# Designing a minibinder against a Providencia beta-1,6-N-acetylglucosaminyltransferase

The target is a beta-1,6-N-acetylglucosaminyltransferase from Providencia.

Target sequence: MNYVYAIICHKITNPLIFTVNHLLKSNKSIVLLHIDKKTPKIEREKIYSHLGKHSNLYYIEEQESIDVKWGNFSQIEVMLLLMKKALDFEFQYFSLISGDDIPILSRAC

Starting binder: MSIEEKLDEVLKLGKEAFKNAKEGDSEETLKIIKKMVDLLEEIMEKADSDSVISNFVKQLWRALKFFLDNPDVLKEFIKEN

Predicted starting complex, target first:
Amino acid sequence: MNYVYAIICHKITNPLIFTVNHLLKSNKSIVLLHIDKKTPKIEREKIYSHLGKHSNLYYIEEQESIDVKWGNFSQIEVMLLLMKKALDFEFQYFSLISGDDIPILSRAC
Amino acid sequence: MSIEEKLDEVLKLGKEAFKNAKEGDSEETLKIIKKMVDLLEEIMEKADSDSVISNFVKQLWRALKFFLDNPDVLKEFIKEN
Repeated sequence: MNYVYAIICHKITNPLIFTVNHLLKSNKSIVLLHIDKKTPKIEREKIYSHLGKHSNLYYIEEQESIDVKWGNFSQIEVMLLLMKKALDFEFQYFSLISGDDIPILSRAC
Repeated sequence: MSIEEKLDEVLKLGKEAFKNAKEGDSEETLKIIKKMVDLLEEIMEKADSDSVISNFVKQLWRALKFFLDNPDVLKEFIKEN
């Protein structure tokens, strides 16, 4: 039984590091990490360096990554990509977590 | 259809929706989004309310439902693409 956590981020932050490391403590958890397409290569390398390699951590490949535009249809595209990747695992639970504040469509402030 | 099979169909419809959106066909895109919303509602009706998969399905449903309720917003994004 696996819990799949899909995380969307665009830069390395302390909340991202904490969240990923916390989830990875369980051997039943699988973390799918989507780094935004527009994230510079240097910043992608910082994310890889800080989070590292784990058997239950899967990075979405840069060529598959989506340029997520705030309040845009591309947010749905990244959600569908992550669902597709999650279906490669036999899971009982799937959750989407934002590693940064990516609002779904127009949020009134 | 099982929940997993319904999710696979949603993925297939999502690919078609993006294809039609890139071709500028906002009316066909909205029709496909309606089909996706209907499938997600079927999943939410059958899923255990405490399920984490129900939370993801609800988030996806909300995002798609927004475009059905606000078709001019979708048309604007397609036009800008």

All structures and binding effects described here are computed, not measured.

Trial 1. With F56V, the binder is predicted to bind worse than its parent, the best design so far. F56, on the binder's third helix, rests against target M79, M83 and F94. Valine is probably too short to span these hydrophobic residues, though the variant has no reliable pose to confirm this.

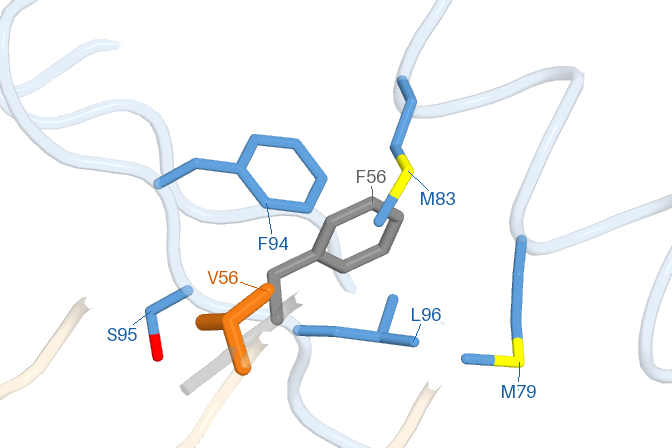
F56V near target M79, M83 and F94, with the old side chain gray, the new one orange and target residues blue. In every panel, a dashed line is a polar contact in that particular model; the discussion ignores those that don't recur across predictions.

Trial 2. L64I lowers computed binding. L64, also on helix 3, lies against target I76. Isoleucine is the same size but branches closer to the backbone, which may suit the helix or the contact less well. The model cannot place this variant with confidence.

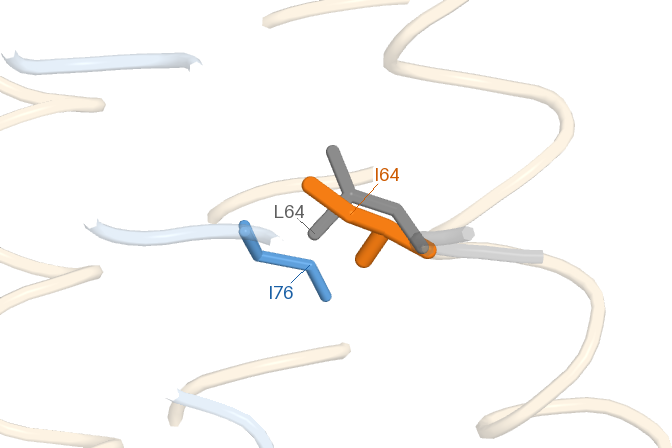
L64I beside target I76.

Trial 3. F18W/F56L ranks lower than the parent. F18, on helix 1, touches target F73, I76 and E77. The pair enlarges that ring while removing the ring that meets target M79, M83 and F94. With no trustworthy pose, either change could be responsible.

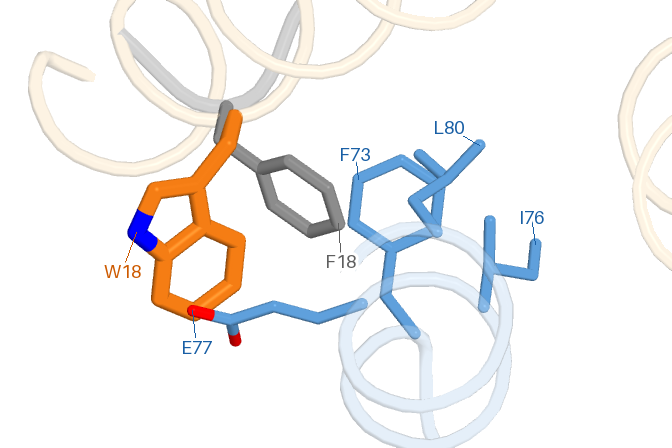
F18W, laid onto the parent's pose, with target F73, I76, E77 and L80.

Trial 4. F18I improves predicted binding and becomes the parent. Isoleucine keeps the contacts with target F73 and E77 but gives up I76. Elsewhere, binder L7 reaches target L87, binder N55 hydrogen-bonds to the backbone of target L96, and binder K15 no longer sits close to the like-charged target K84. The smaller side chain may let the whole binder settle more comfortably.

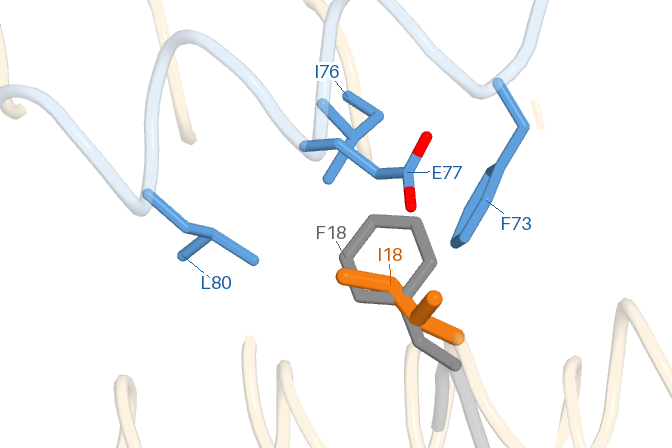
F18I among target F73, I76, E77 and L80.

Trial 5. Predicted affinity increases with E4H, which is carried forward. Near the start of helix 1, glutamate makes no lasting contact with the target, whereas histidine lies against target L87. A largely neutral ring is plausibly a better neighbour for leucine than a charged carboxylate.

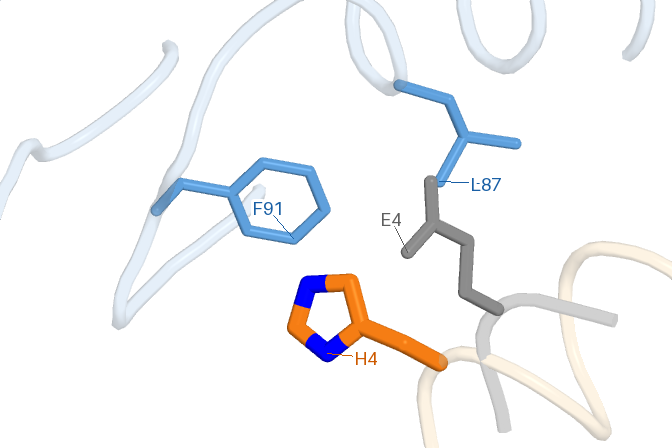
E4H near target L87 and F91.

Trial 6. I18Y/A21W/A63Y is predicted to bind worse. On helix 1, Y18 gains a hydrogen bond to target E77 but loses I18's contact with target L80, and W21 meets target F73 as alanine did. On helix 3, Y63 hydrogen-bonds to target Q75 and touches M79. Meanwhile, binder N55 loses its bond to target L96, and binder L60 leaves target M83. The added bulk may push the binder off these contacts.

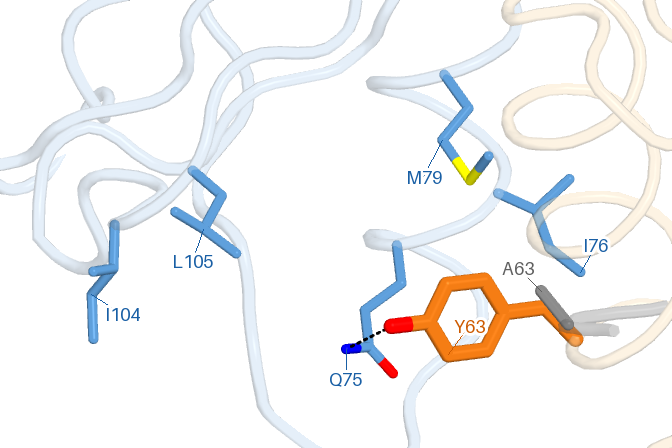
A63Y with target Q75, I76, M79, I104 and L105.

Trial 7. L74I leaves predicted binding essentially unchanged, and the parent stays. Either side chain at this helix 4 position rests on target F73. Binder I33 gains a contact with that same ring while binder F77 loses target N72, which looks like an even trade.

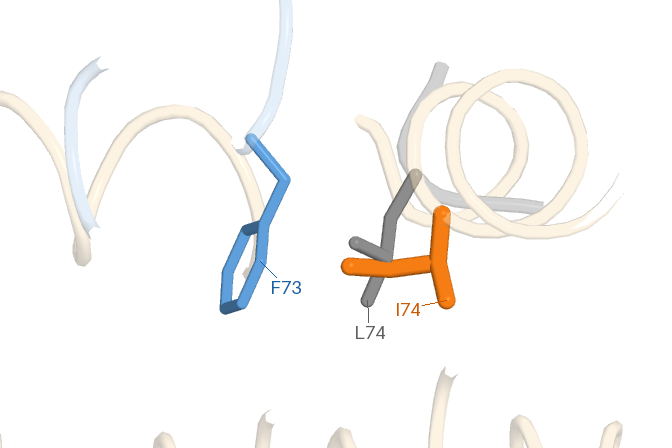
L74I beside target F73.

Trial 8. Computed binding goes down sharply with L7K/N55P/F56V. The set puts a charge where binder L7 meets target M83, removes the side chain that hydrogen-bonds to target L96, and repeats the valine of trial 1. No dependable pose emerges, so the losses cannot be apportioned.

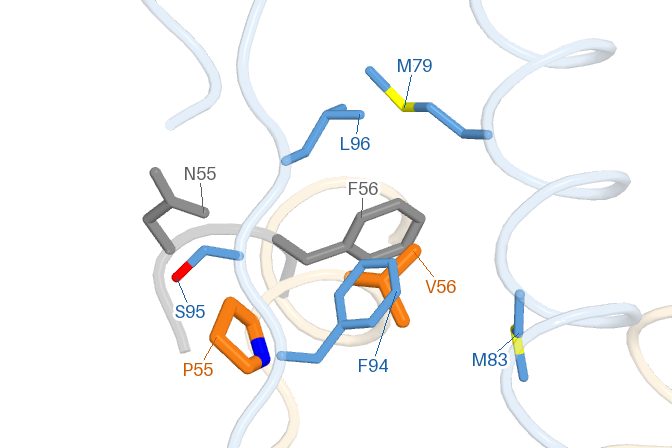
F56V and N55P near target M79, M83, F94, S95 and L96.

Trial 9. H4L/N55P ranks about level with the parent and is not kept. Leucine only grazes target L87, where histidine made firm contact. P55, at the start of helix 3, trades asparagine's contact with target S95 and bond to L96 for a contact with target Y93. Proline often fits a helix's first turn, though opposing effects could be cancelling here.

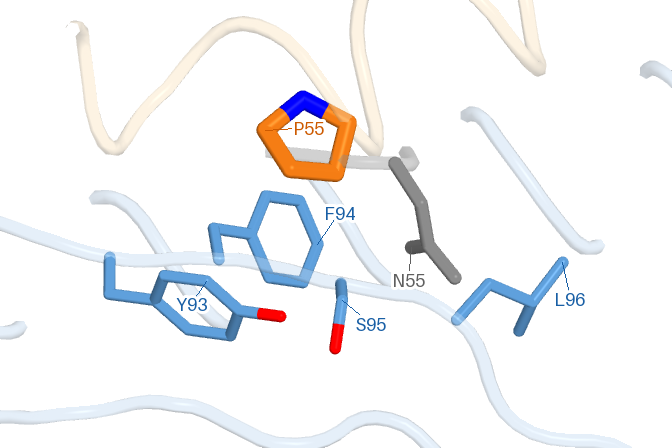
N55P along target Y93, F94, S95 and L96.

Trial 10. N55P/F77Y is predicted to bind better and becomes the parent. P55 lies on target Y93 and S95, and the backbone of binder F56 now hydrogen-bonds to that of target F94. On helix 4, F77 touched target G71 and N72; Y77 touches target N72 and F73 and hydrogen-bonds to E77. Tyrosine offers both a ring for packing and a hydroxyl for the carboxylate, but neither change is tested alone.

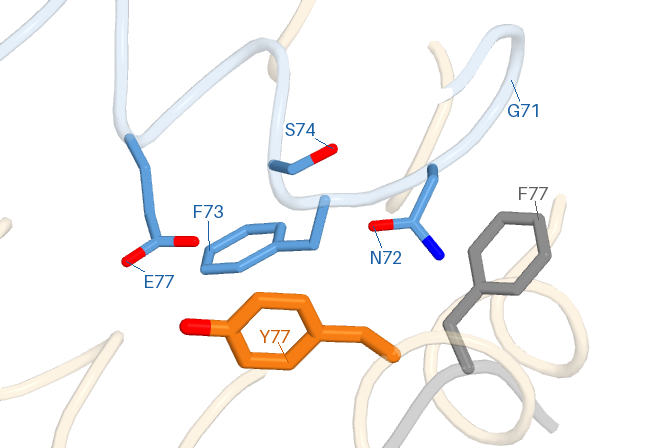
F77Y with target G71, N72, F73, S74 and E77.

Trial 11. F56L greatly reduces predicted binding. Leucine keeps target M83 and F94 but loses M79, L96 and the backbone bond to F94. The backbone bond from binder S54 to target F94 also disappears. Hydrophobicity alone seems insufficient: the broad ring probably bridges the target's helix and strand and holds the neighbouring backbone in place.

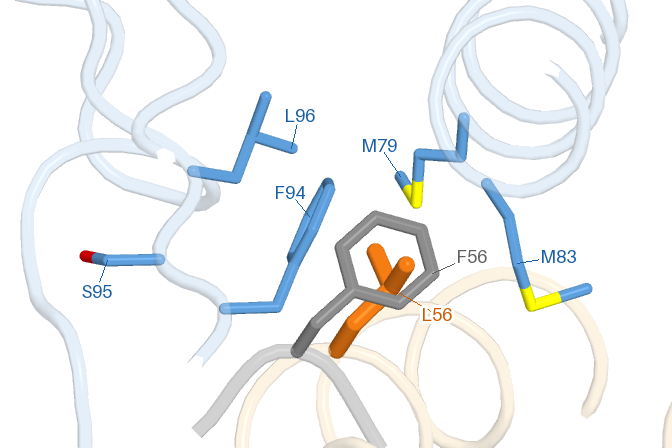
F56L among target M79, M83, F94, S95 and L96.

Trial 12. With L11V, predicted affinity decreases steeply. From helix 1, L11 reaches target L80, M83, K84 and L87, spread over two helical turns. Valine retains only M83 and K84, suggesting that leucine's length is needed to cover this patch.

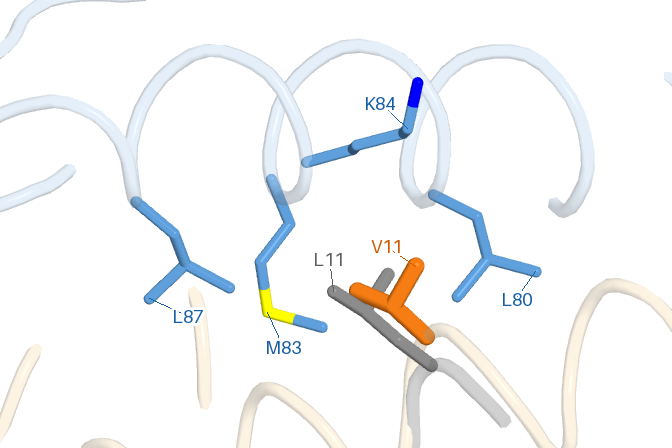
L11V facing target L80, M83, K84 and L87.

Trial 13. K22R/I53G/F56A ranks far lower. R22 preserves lysine's salt bridge to target E77, and G53, in a loop, only brushes the target around Y93. A56 stays against target F94, S95 and L96 but loses both methionines, M79 and M83. Given trials 1 and 11, the missing ring is the likeliest cause, although it is not isolated here.

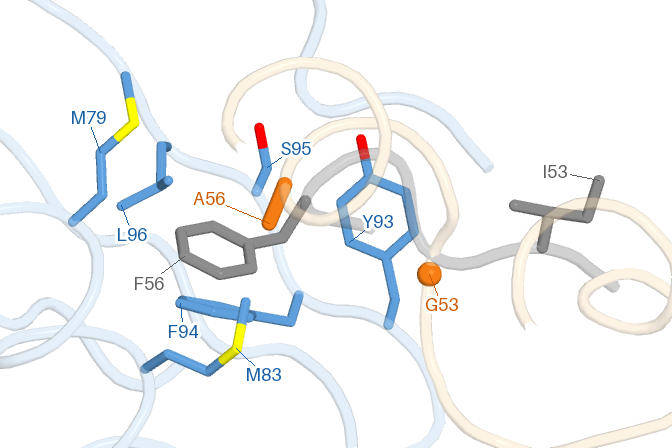
F56A and I53G near target M79, M83, Y93, F94, S95 and L96.

Trial 14. Computed binding goes up with K15E/F67A/E76D, the new parent. K15 had no stable partner, whereas E15 forms a salt bridge with target K84. On helix 3, A67 gives up phenylalanine's contacts with target N72 and F73 and hardly reaches I76. Binder D76, like the glutamate before it, only grazes target N72. Binder V73 now meets target N72 and makes a backbone hydrogen bond with target F73, perhaps using the space the ring vacated. Charge pairing and a closer fit could both contribute.

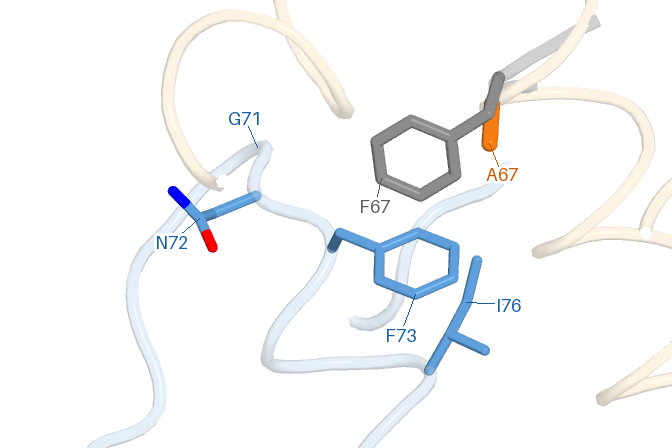
F67A near target G71, N72, F73 and I76.

Trial 15. M36I/V57A/A67Y is predicted to bind much worse. On helix 2, M36 reaches target L80, which the shorter isoleucine does not. Binder position 57 has no lasting target contact either way. Y67 hydrogen-bonds to the backbone of target N72 and F73, but binder S54, L60 and F66 lose contacts with target F94, M83 and L105, respectively. The local gain apparently fails to offset the wider losses.

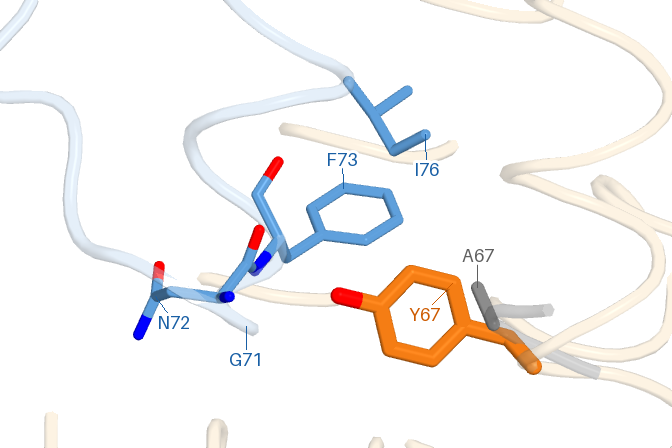
A67Y with target G71, N72, F73 and I76.

Trial 16. Predicted binding is reduced by A21V/Q59M. V21 adds a contact with target F73, while binder I33 loses its own. On helix 3, M59 still lies against target L96 but cannot reproduce glutamine's hydrogen bond to its backbone. Leaving that backbone group without its partner may account for part of the drop.

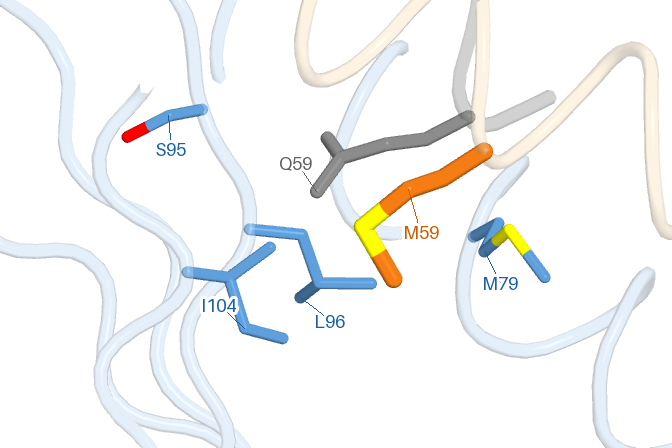
Q59M near target M79, S95, L96 and I104.

Trial 17. L11V/V73E ranks far below the parent. V11 again misses target L87. On helix 4, V73 nestles against target N72, F73 and L105, whereas glutamate loses all of these and the backbone bond, merely brushing target G71. A charge probably suits this partly hydrophobic spot poorly, but L11V alone was very costly in trial 12, so the share due to V73E is unknown.

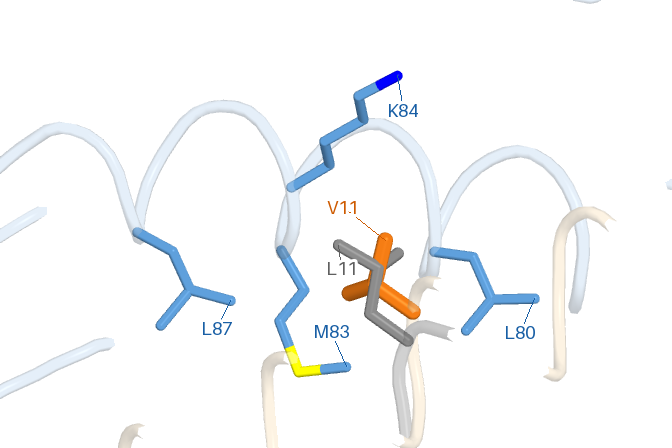
L11V beside target L80, M83, K84 and L87.

Trial 18. A67Y on its own decreases predicted affinity. Tyrosine again bonds to the backbone of target N72 and F73 and lies against F73 and I76. However, binder A63 loses target I76, binder F66 loses target L105, and binder V73 loses target N72, suggesting that the ring crowds out its neighbours. The larger drop in trial 15 implies an added cost from M36I, V57A or both.

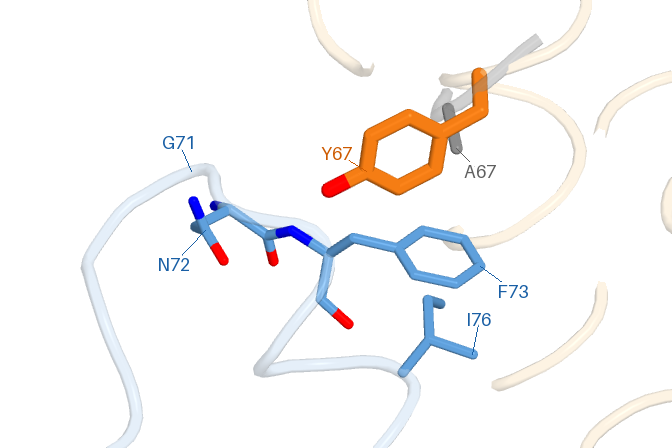
A67Y near target G71, N72, F73 and I76.

Trial 19. Computed binding falls a long way with Q59M/A63V/L74W. M59 and V63 both add contacts with target M79 and L105, and W74 spreads from target F73 to N72, I76 and I104. Yet the glutamine's bond to target L96 is gone, and binder I33, S54 and F66 lose contacts with target F73, F94 and L105, respectively. The larger side chains appear to displace existing packing.

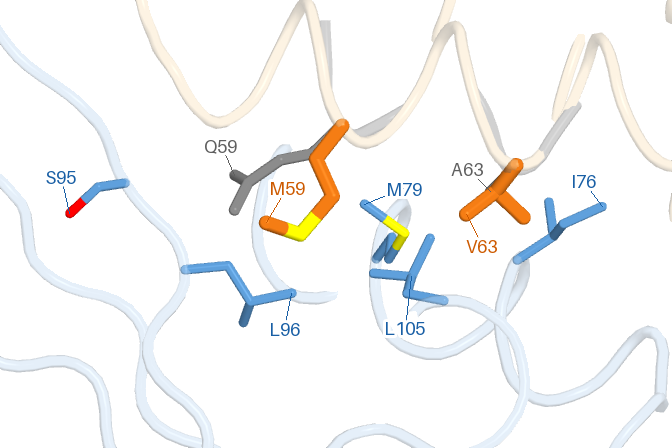
Q59M and A63V with target I76, M79, S95, L96 and L105.

The best design comes from trial 14 and carries E4H/K15E/F18I/N55P/F67A/E76D/F77Y. It is predicted to bind far better than the starting binder, with a confidently modelled interface.

Final binder: MSIHEKLDEVLKLGEEAIKNAKEGDSEETLKIIKKMVDLLEEIMEKADSDSVISPFVKQLWRALKFALDNPDVLKDYIKEN

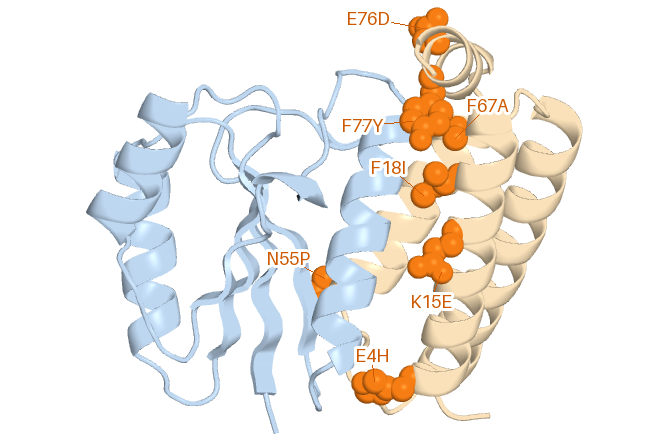
The final complex, with the target pale blue, the binder pale orange and side chains that differ from the start as orange spheres.

The predictions favor a binder that covers the hydrophobic face of the target helix running from F73 to L87. The clearest preferences are phenylalanine at binder position 56, bridging target M79, M83, F94 and L96, and leucine at 11, reaching target M83, K84 and L87. They also favor leucine at 64 against target I76, isoleucine over phenylalanine at 18, and histidine over glutamate at 4. Position 74 accepts leucine or isoleucine.

Around this core, the support comes from combined changes and is less certain. Binder E15 pairs with target K84, while binder K22 and Y77 engage target E77. Binder S54, F56 and Q59 hydrogen-bond to the target strand at F94 and L96, with binder P55 packed alongside, and binder V73 bonds to the backbone of target F73.

The predictions argue against shrinking positions 11 or 56, placing tyrosine at 67, or adding bulk at several sites around target F73 and I76 at once. A new contact deserves caution whenever it costs the packing and backbone hydrogen bonds already in place.